# A minibinder for a Nocardia DUF4333 protein

The binder covers a surface made of the edge of a β-sheet and a neighboring helix on its target, a DUF4333 domain-containing protein from Nocardia. The sheet offers backbone groups for hydrogen bonding, and the helix offers methionine, glutamine and isoleucine side chains. All structures and changes in binding described here are computed predictions, unconfirmed by measurement.

Target sequence: MVLLLPVLVAAACSSGSGHGGVDDKDTRAAVADLFQRNAAEAPANSSCTGSLEWKVGATEKCTASDGAGKAWPVTAKVAKITGDKADVEASFDDRVVGVDDAKANITTMYRQIADNDVAAVDCKGLQRLEANSSRKCTVTEVGGKTVGVTYVVSAVRGDGYSYEVNLGG

Starting binder, 83 residues: KKKSGKFVKFDPDENGEEYTLSNGFTLRKESNDEVTLTNPKTGKEYEVDLSEEEVAIYDEDVKFLIARGPSIGQVIVLYEEDD

Modelled complex:
């Protein structure tokens, strides 16, 4: 009885490219990298609905949670394949305020508000690019003083947005 | 006191757009070169000529510094507010 041939076919099921799909480890790593770039922290958890096909341009829907427990829909995509390696990129399905953009804008505005130079800005969490969303950050001045600030998206307009930096006491 | 900085990106092709600051004052675009700051409690209005480098406005104990941003339709507003 040669049903072992179906076992070999079952072991290779869904494979059209000689691979069974992208390793879930690589997909989770791409989601973690996305969170690091945009929230300066790893996701609290992440999960995807299936497996990412071994094919340039293939996509998979995932969900990842931030430290506050809010769920963020994410799309993972195979950006390129080089030999036996697939490079996976992740992006948010929603528009988000990039942490580097927020830090740059806070730095510029803080110098004007406080008339002091900035040594560092630290921002936590994710911020949706939508009116009235906010993000808490900490400015460290040259000299070591720290000041809490709130970064607010006040309106979204086409390619950009209006924002506000509020210094807290 | 709480210090605030607002970067406002108005549509350069439209006038009459209005933003409300955190202290309740409003900023209305009259043109790419002019905004109006309004105290909603008193109705007092201040015309601000954005062709100048920086305009200081005092309304009672509230101080504003208003300037044109880097691009057309952009306005920077600095102000202090009570906690």
């Amino acid at each position: 009885m040669v049903l072992l041939l179906p076992v070999l076919v079952a072991a290779a099921c869904s494979s059209g490219s000689g691979h069974g799909g992208v390793d879930d480890k690589d997909t989770r790593a791409a989601v973690a990298d996305l969170f690091q770039r945009n929230a300066a922290e790893a996701p609290a958890n992440s999960s995807c609905t299936g497996s990412l096909e071994w094919k340039v341009g293939a996509t998979e829907k995932c969900t990842a949670s931030d430290g506050a427990g809010k769920a963020w829909p994410v799309t993972a995509k195979v950006a390129k394949i080089t030999g036996d390696k697939a490079d996976v990129e992740a992006s948010f399905d929603d528009r988000v305020v990039g942490v580097d953009d927020a830090k740059a804008n806070i730095t510029t505005m803080y110098r004007q508000i406080a008339d002091n130079d900035v040594a560092a800005v630290d921002c936590k969490g994710l911020q949706r690019l939508e009116a009235n969303s906010s993000r808490k950050c900490t400015v460290t001045e040259v000299g070591g003083k720290t000041v809490g600030v709130t970064y607010v998206v006040s309106a979204v307009r086409g390619d950009g947005y209006s924002y506000e930096v509020n210094l807290g006491g | 006191k709480k210090k605030s900085g607002k970067f406002v990106k108005f549509d350069p092709d439209e006038n009459g757009e209005e933003y409300t600051l955190s202290n309740g004052f409003t900023l209305r675009k009259e043109s790419n070169d002019e905004v109006t700051l309004t105290n909603p409690k008193t109705g007092k209005e201040y015309e601000v000529d954005l062709s100048e480098e920086e305009v200081a406005i005092y309304d009672e104990d509230v101080k504003f510094l208003i300037a044109r941003g880097p691009s057309i339709g952009q306005v920077i507003v600095l102000y202090e507010e009570d906690d």

The binder's first strand pairs with the sheet edge: its K3, G5 and F7 make backbone hydrogen bonds to target L167, V165 and Y163, respectively. Binder I76 and L78 rest against the helix. Each round makes one replacement in the reference, meaning the best design so far, and is judged against it.

## The sheet edge and the helix beside it

Binder S4, in the first strand, hydrogen-bonds to target N166. What does S4L do?

Predicted affinity falls, and serine stays. The variant cannot be placed reliably on the target, so its contacts are unknown. Leucine's bulk or its lack of a hydroxyl may be responsible.

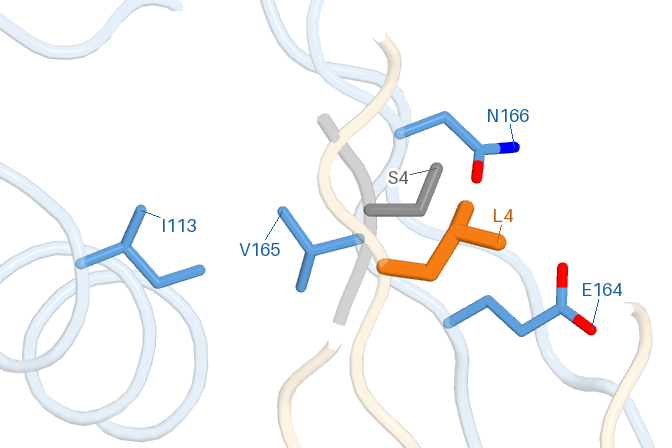
S4L near target E164 and N166, with the old side chain gray, the new one orange and target residues blue. Only one of the repeated predictions is pictured each time, with dashes for its possible hydrogen bonds; the description keeps to bonds found in a majority of the models.

Binder Y79, in the eighth strand, only grazes target E164. How does Y79R fare?

It comes out ahead in the prediction and becomes the reference. Arginine also only grazes E164, while binder S4 now rests against target N166 without its hydrogen bond. Attraction to the negative glutamate could help, but the contacts offer no clear explanation.

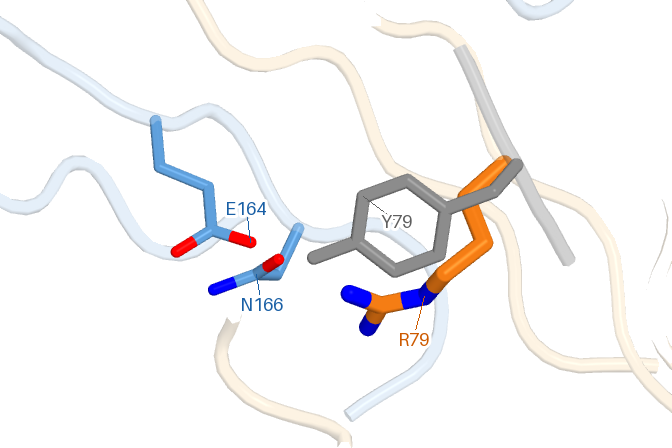
Y79R with target E164 and N166.

What follows from A67R, at a seventh-strand alanine that has no consistent contact with the target?

The replacement is expected to enhance affinity and is carried forward. R67 hydrogen-bonds to Q112 on the target helix, so the long side chain probably helps by reaching a polar partner that alanine cannot.

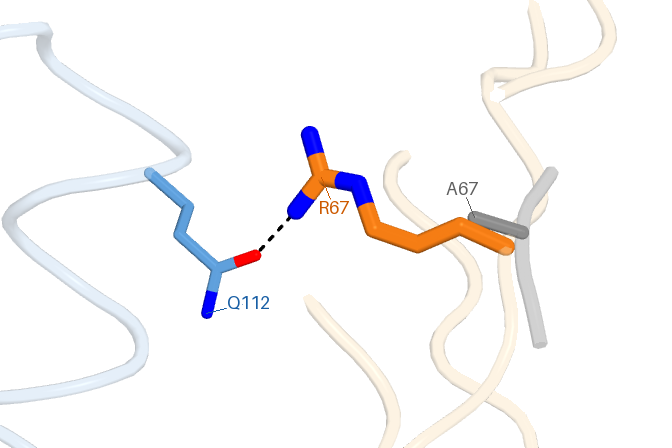
A67R with target Q112.

## Along the paired strand

Binder F7 lies against target Y163 and also bonds to it through the backbone. What is the effect of F7V?

Predicted affinity falls sharply, so F7 is retained. No dependable bound arrangement emerges. Valine generally suits strands, which suggests that the loss comes from removing the broad aromatic surface that meets the tyrosine.

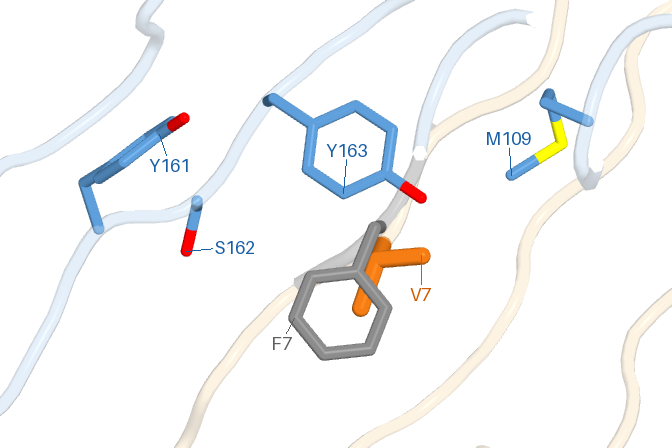
F7V among target M109, Y161, S162 and Y163.

Binder K9 has backbone hydrogen bonds to target R157 and S162, plus a salt bridge to target D159. How does K9L compare?

It comes out far behind in the prediction and is dropped. Its position on the target is uncertain, but a hydrophobic side chain plausibly fits poorly in these charged surroundings.

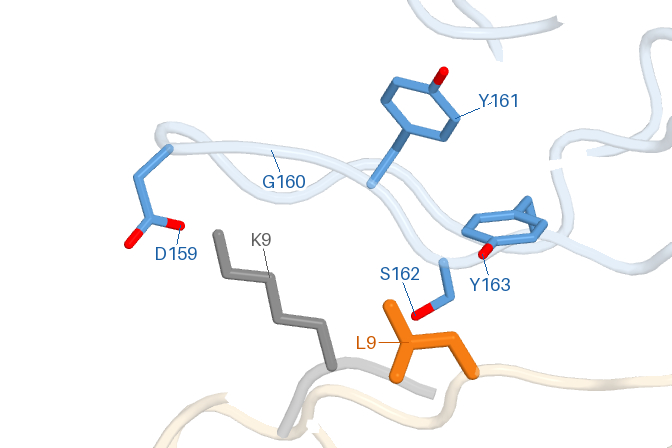
K9L laid onto the earlier design's pose, near target D159 and S162.

At the strand's other end, binder K3 touches target I113 and pairs with the backbone of target L167. Does K3Q change anything?

Predicted affinity is about the same, and the reference keeps lysine. Glutamine preserves those interactions and also leans on L167. The positive charge appears dispensable, perhaps because either residue can supply the backbone pairing and some packing surface.

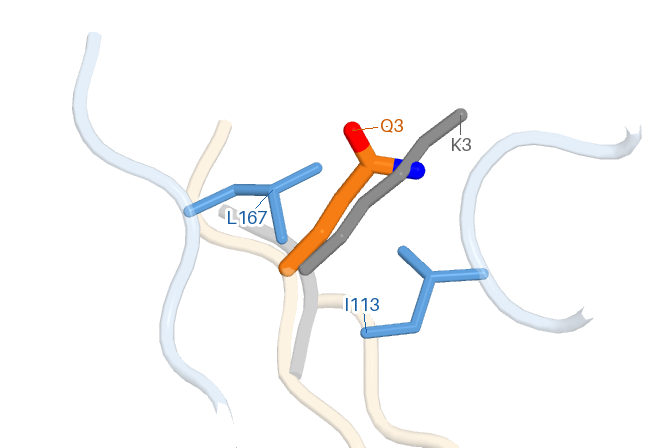
K3Q with target I113 and L167.

In the current reference, binder S4 sits against target N166. What happens with S4M?

This replacement is expected to reduce affinity and is set aside. Methionine still touches N166, but a salt bridge from binder R79 to target E164, seen in this reference, disappears. Since leucine also trails serine, the site seems to prefer something small or polar.

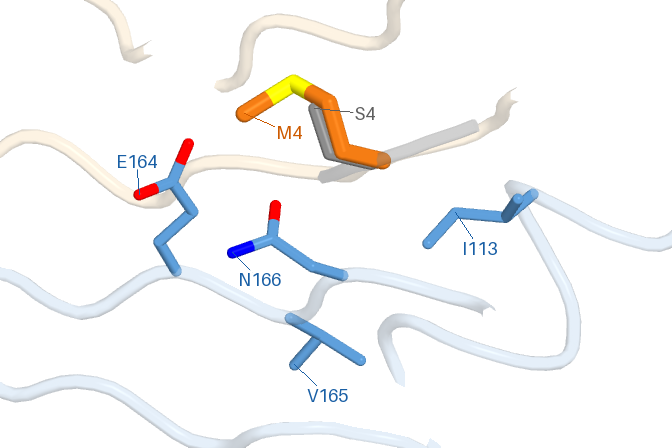
S4M beside target I113, E164, V165 and N166.

K9D reverses the charge of the binder lysine that forms a salt bridge with target D159 and backbone bonds with target R157 and S162. Which way does the prediction move?

Predicted affinity rises, and D9 joins the reference. It keeps the backbone bond to S162, and binder D11 now contacts target R157. The D159 salt bridge is evidently not required. Aspartate may suit the nearby positive R157, and the leucine result suggests that a charge of either sign serves better here than a hydrophobic group.

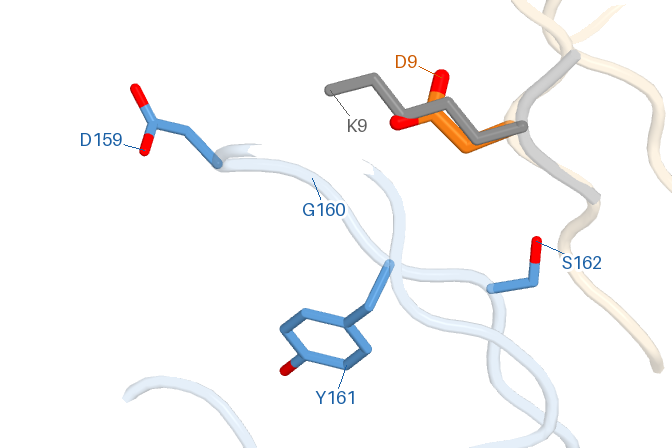
K9D beside target D159, G160, Y161 and S162.

Binder G5 meets target V165 through backbone hydrogen bonding. What does G5V bring?

Predicted affinity drops steeply, and glycine remains. Valine keeps the backbone bond and presses on target M109 and I113. Binder F7 gains contact with M109 and binder L78 with I113, while binder K3 loses I113. A side chain here may wedge against the helix and disturb the fit, so added contacts need not mean a better interface.

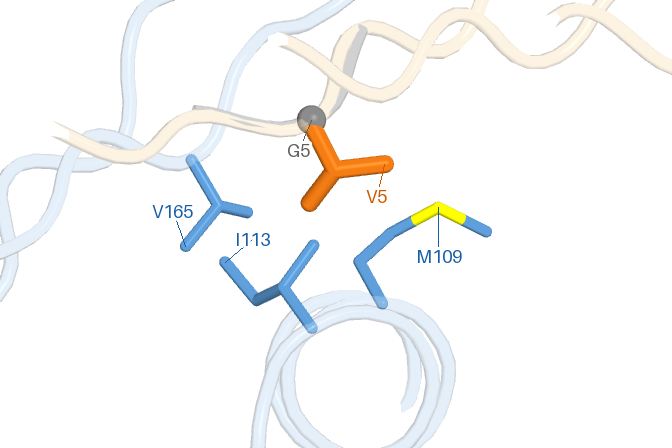
G5V with target M109, I113 and V165.

Binder V8 makes only glancing contact with target S162. How does V8A turn out?

It falls far behind in the prediction, with no trustworthy placement on the target, and is not kept. So slight a contact does not explain this. Valine favors strand conformations more than alanine does, and may help hold the pairing strand in shape.

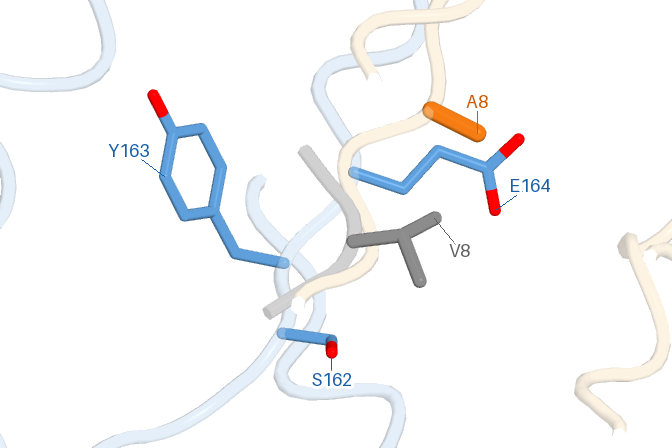
V8A laid onto the earlier design's pose, near target S162, Y163 and E164.

Binder K6 hydrogen-bonds to target S154 and lies along target E164. What comes of K6R?

Predicted affinity is essentially unchanged, so the reference stands. Arginine still lies along E164 but lacks the S154 bond. Binder S4 loses a hydrogen bond to E164, and binder Y19 loses contact with target S162. The two long, positive side chains appear roughly interchangeable despite these shifts.

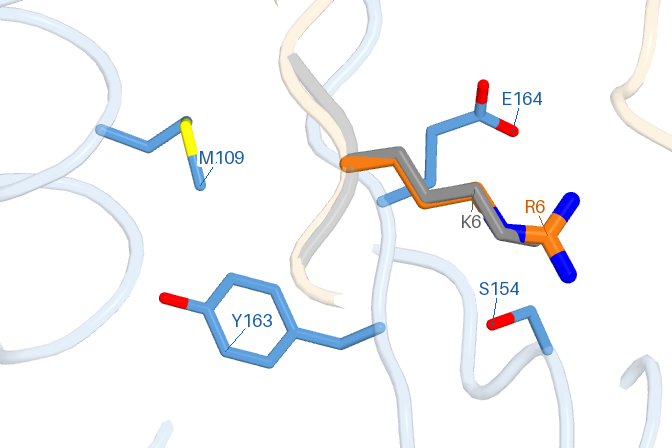
K6R with target S154, Y163 and E164.

## Against the helix

Binder R67 by now only brushes target Q112. What is the result of R67L?

It is expected to reduce affinity greatly, and arginine stays. The variant has no well-defined bound position. Leucine cannot hydrogen-bond to Q112 through its side chain, but neither can the original alanine, so its branched bulk may also be a poor fit. The light contact alone does not account for the size of the loss.

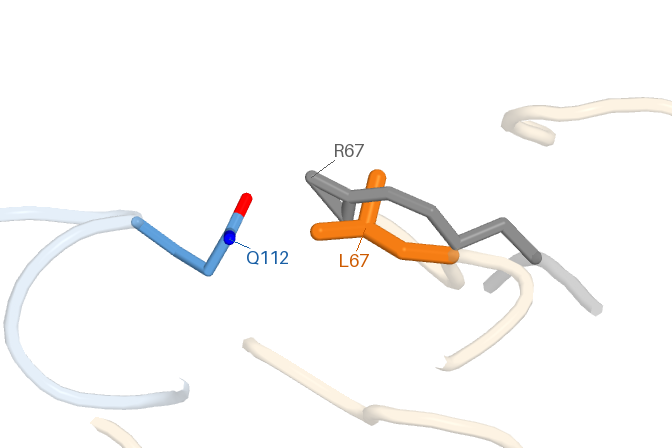
R67L with target Q112.

Binder I76, in the eighth strand, nestles against target M109 and Q112. Where does I76N land?

It lands far behind in the prediction and is discarded. The modelled complex is too uncertain to read contacts from. A polar amide probably cannot replace isoleucine's hydrophobic packing against methionine, and would be costly to bury without a partner.

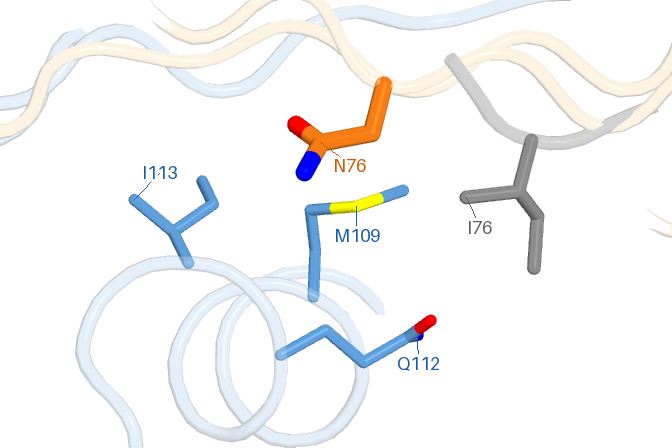
I76N laid onto the earlier design's pose, near target M109, Q112 and I113.

## The binder's first and second strands

What happens when K6V replaces the binder lysine that bonds to target S154 and touches target E164?

Predicted affinity rises strongly, making this the new reference. V6 still touches E164, and binder Y19 now rests on S154 and hydrogen-bonds to both S154 and E164. Y19 leaves target A155, and binder S4 and S22 lose their hydrogen bonds to E164. Compared with flexible lysine or arginine, the short, β-branched valine may steady the strand and leave room for its neighbors.

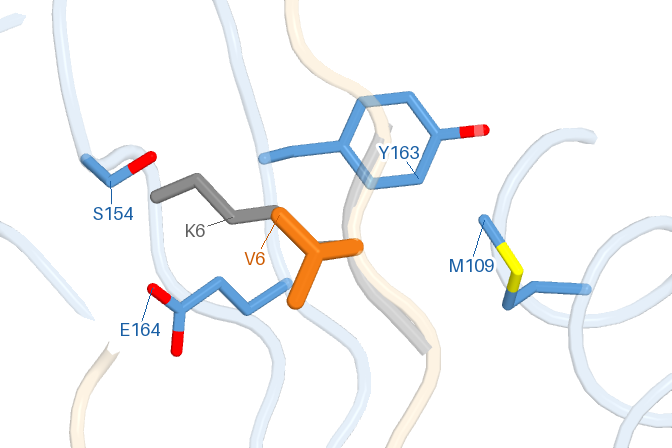
K6V with target S154, Y163 and E164.

Binder G5 still pairs with the backbone of target V165. How does G5F perform?

It comes out behind in the prediction, and glycine is kept. Phenylalanine holds the backbone bond and contacts target M109 and Y163. However, binder I76 loses M109, and binder L78 shifts from target Q112 to I113. The ring seems to compete with the residues that already cover the helix.

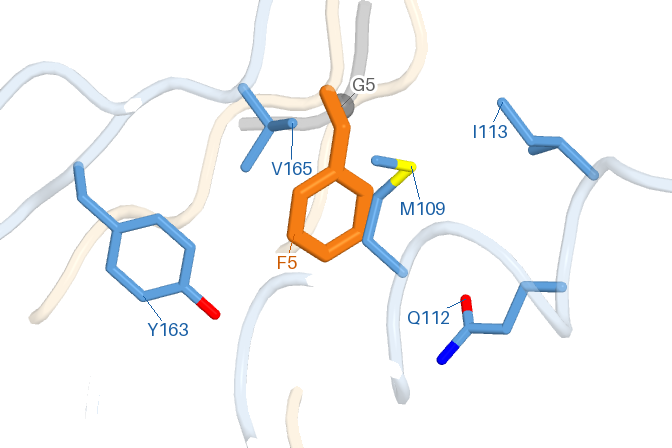
G5F among target M109, Q112, I113, Y163 and V165.

Binder Y19, in the second strand, hydrogen-bonds to target S154 and E164 and rests on target S154 and S162. What does Y19V do?

Predicted affinity holds about level, and tyrosine stays. Valine touches target A155, and binder S4 bonds to target N166. Target R157 loses its backbone bonds with binder D9 and F10 and its salt bridge with D9, instead packing and forming a salt bridge with binder E17. These changes may offset one another, or the tyrosine's bonds may contribute little.

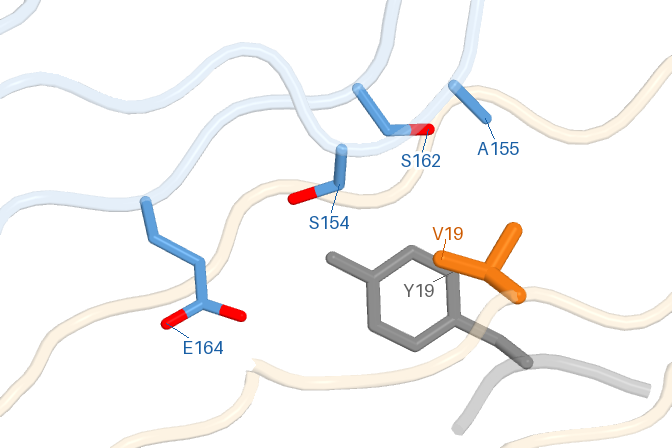
Y19V with target S154, A155, S162 and E164.

G5N puts a polar side chain on the binder glycine that pairs with target V165. What is the outcome?

Predicted affinity falls a long way, leaving the reference as it is. Asparagine keeps the pairing, touches target M109 and I113, and hydrogen-bonds to target Q112 and the M109 backbone. With branched, aromatic and polar replacements all behind glycine, limited space is the likeliest shared cause, although the penalty does not simply follow size.

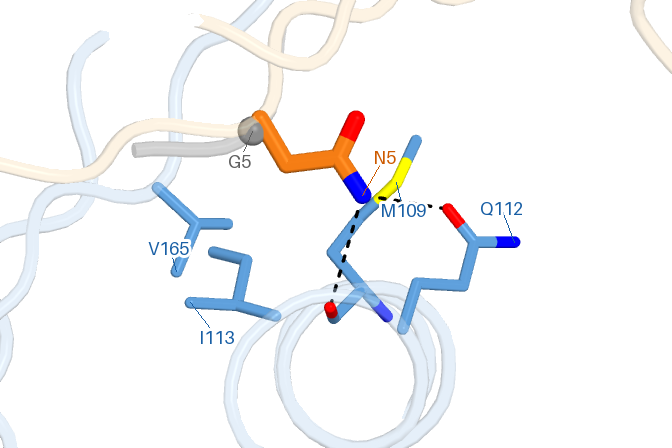
G5N among target M109, Q112, I113 and V165.

Binder L21, in the second strand, has no lasting contact with the target. Does L21F make a difference?

The prediction is roughly a tie, and leucine is retained. Phenylalanine does not engage the target either, so this exchange of hydrophobic residues probably leaves the interface much as it is.

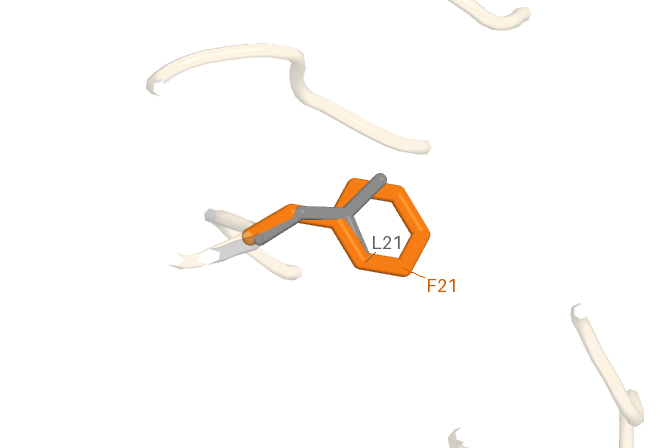
L21F, with no target residue close enough to be drawn.

## What this target wants from a binder

The best design overall carries K6V/K9D/A67R/Y79R. Its predicted affinity is far above that of the start, and its interface is modelled with confidence.

Final sequence: KKKSGVFVDFDPDENGEEYTLSNGFTLRKESNDEVTLTNPKTGKEYEVDLSEEEVAIYDEDVKFLIRRGPSIGQVIVLREEDD

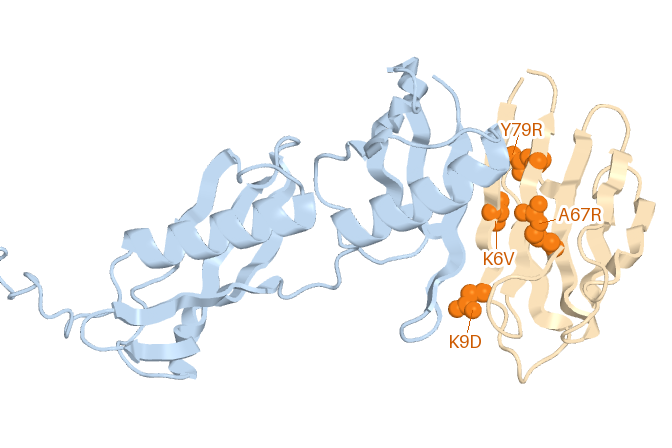
The final complex, with the target pale blue, the binder pale orange and the side chains that differ from the start as orange spheres.

The predictions favor a binder strand that pairs with the backbone of target Y163, V165 and L167. Along that strand, they favor small, polar serine at position 4, glycine at 5 facing the helix, and an aromatic ring at 7 against Y163. Valine is preferred at 6 and 8, with position 6 giving the largest predicted gain. At 9, aspartate does best of the residues tried, and in the final model it forms a salt bridge with target R157.

Over the helix, the predictions favor hydrophobic isoleucine at binder position 76 against target M109, and arginine at 67 within reach of target Q112. Arginine is also preferred to tyrosine at binder position 79, near target E164. Binder positions 3, 19 and 21 each tolerate the one alternative tried.

The changes to avoid in the binder, as far as these predictions go, are adding a side chain at 5, placing a large hydrophobic residue at 4, using leucine at 9 or 67, shrinking F7 or V8, and making position 76 polar.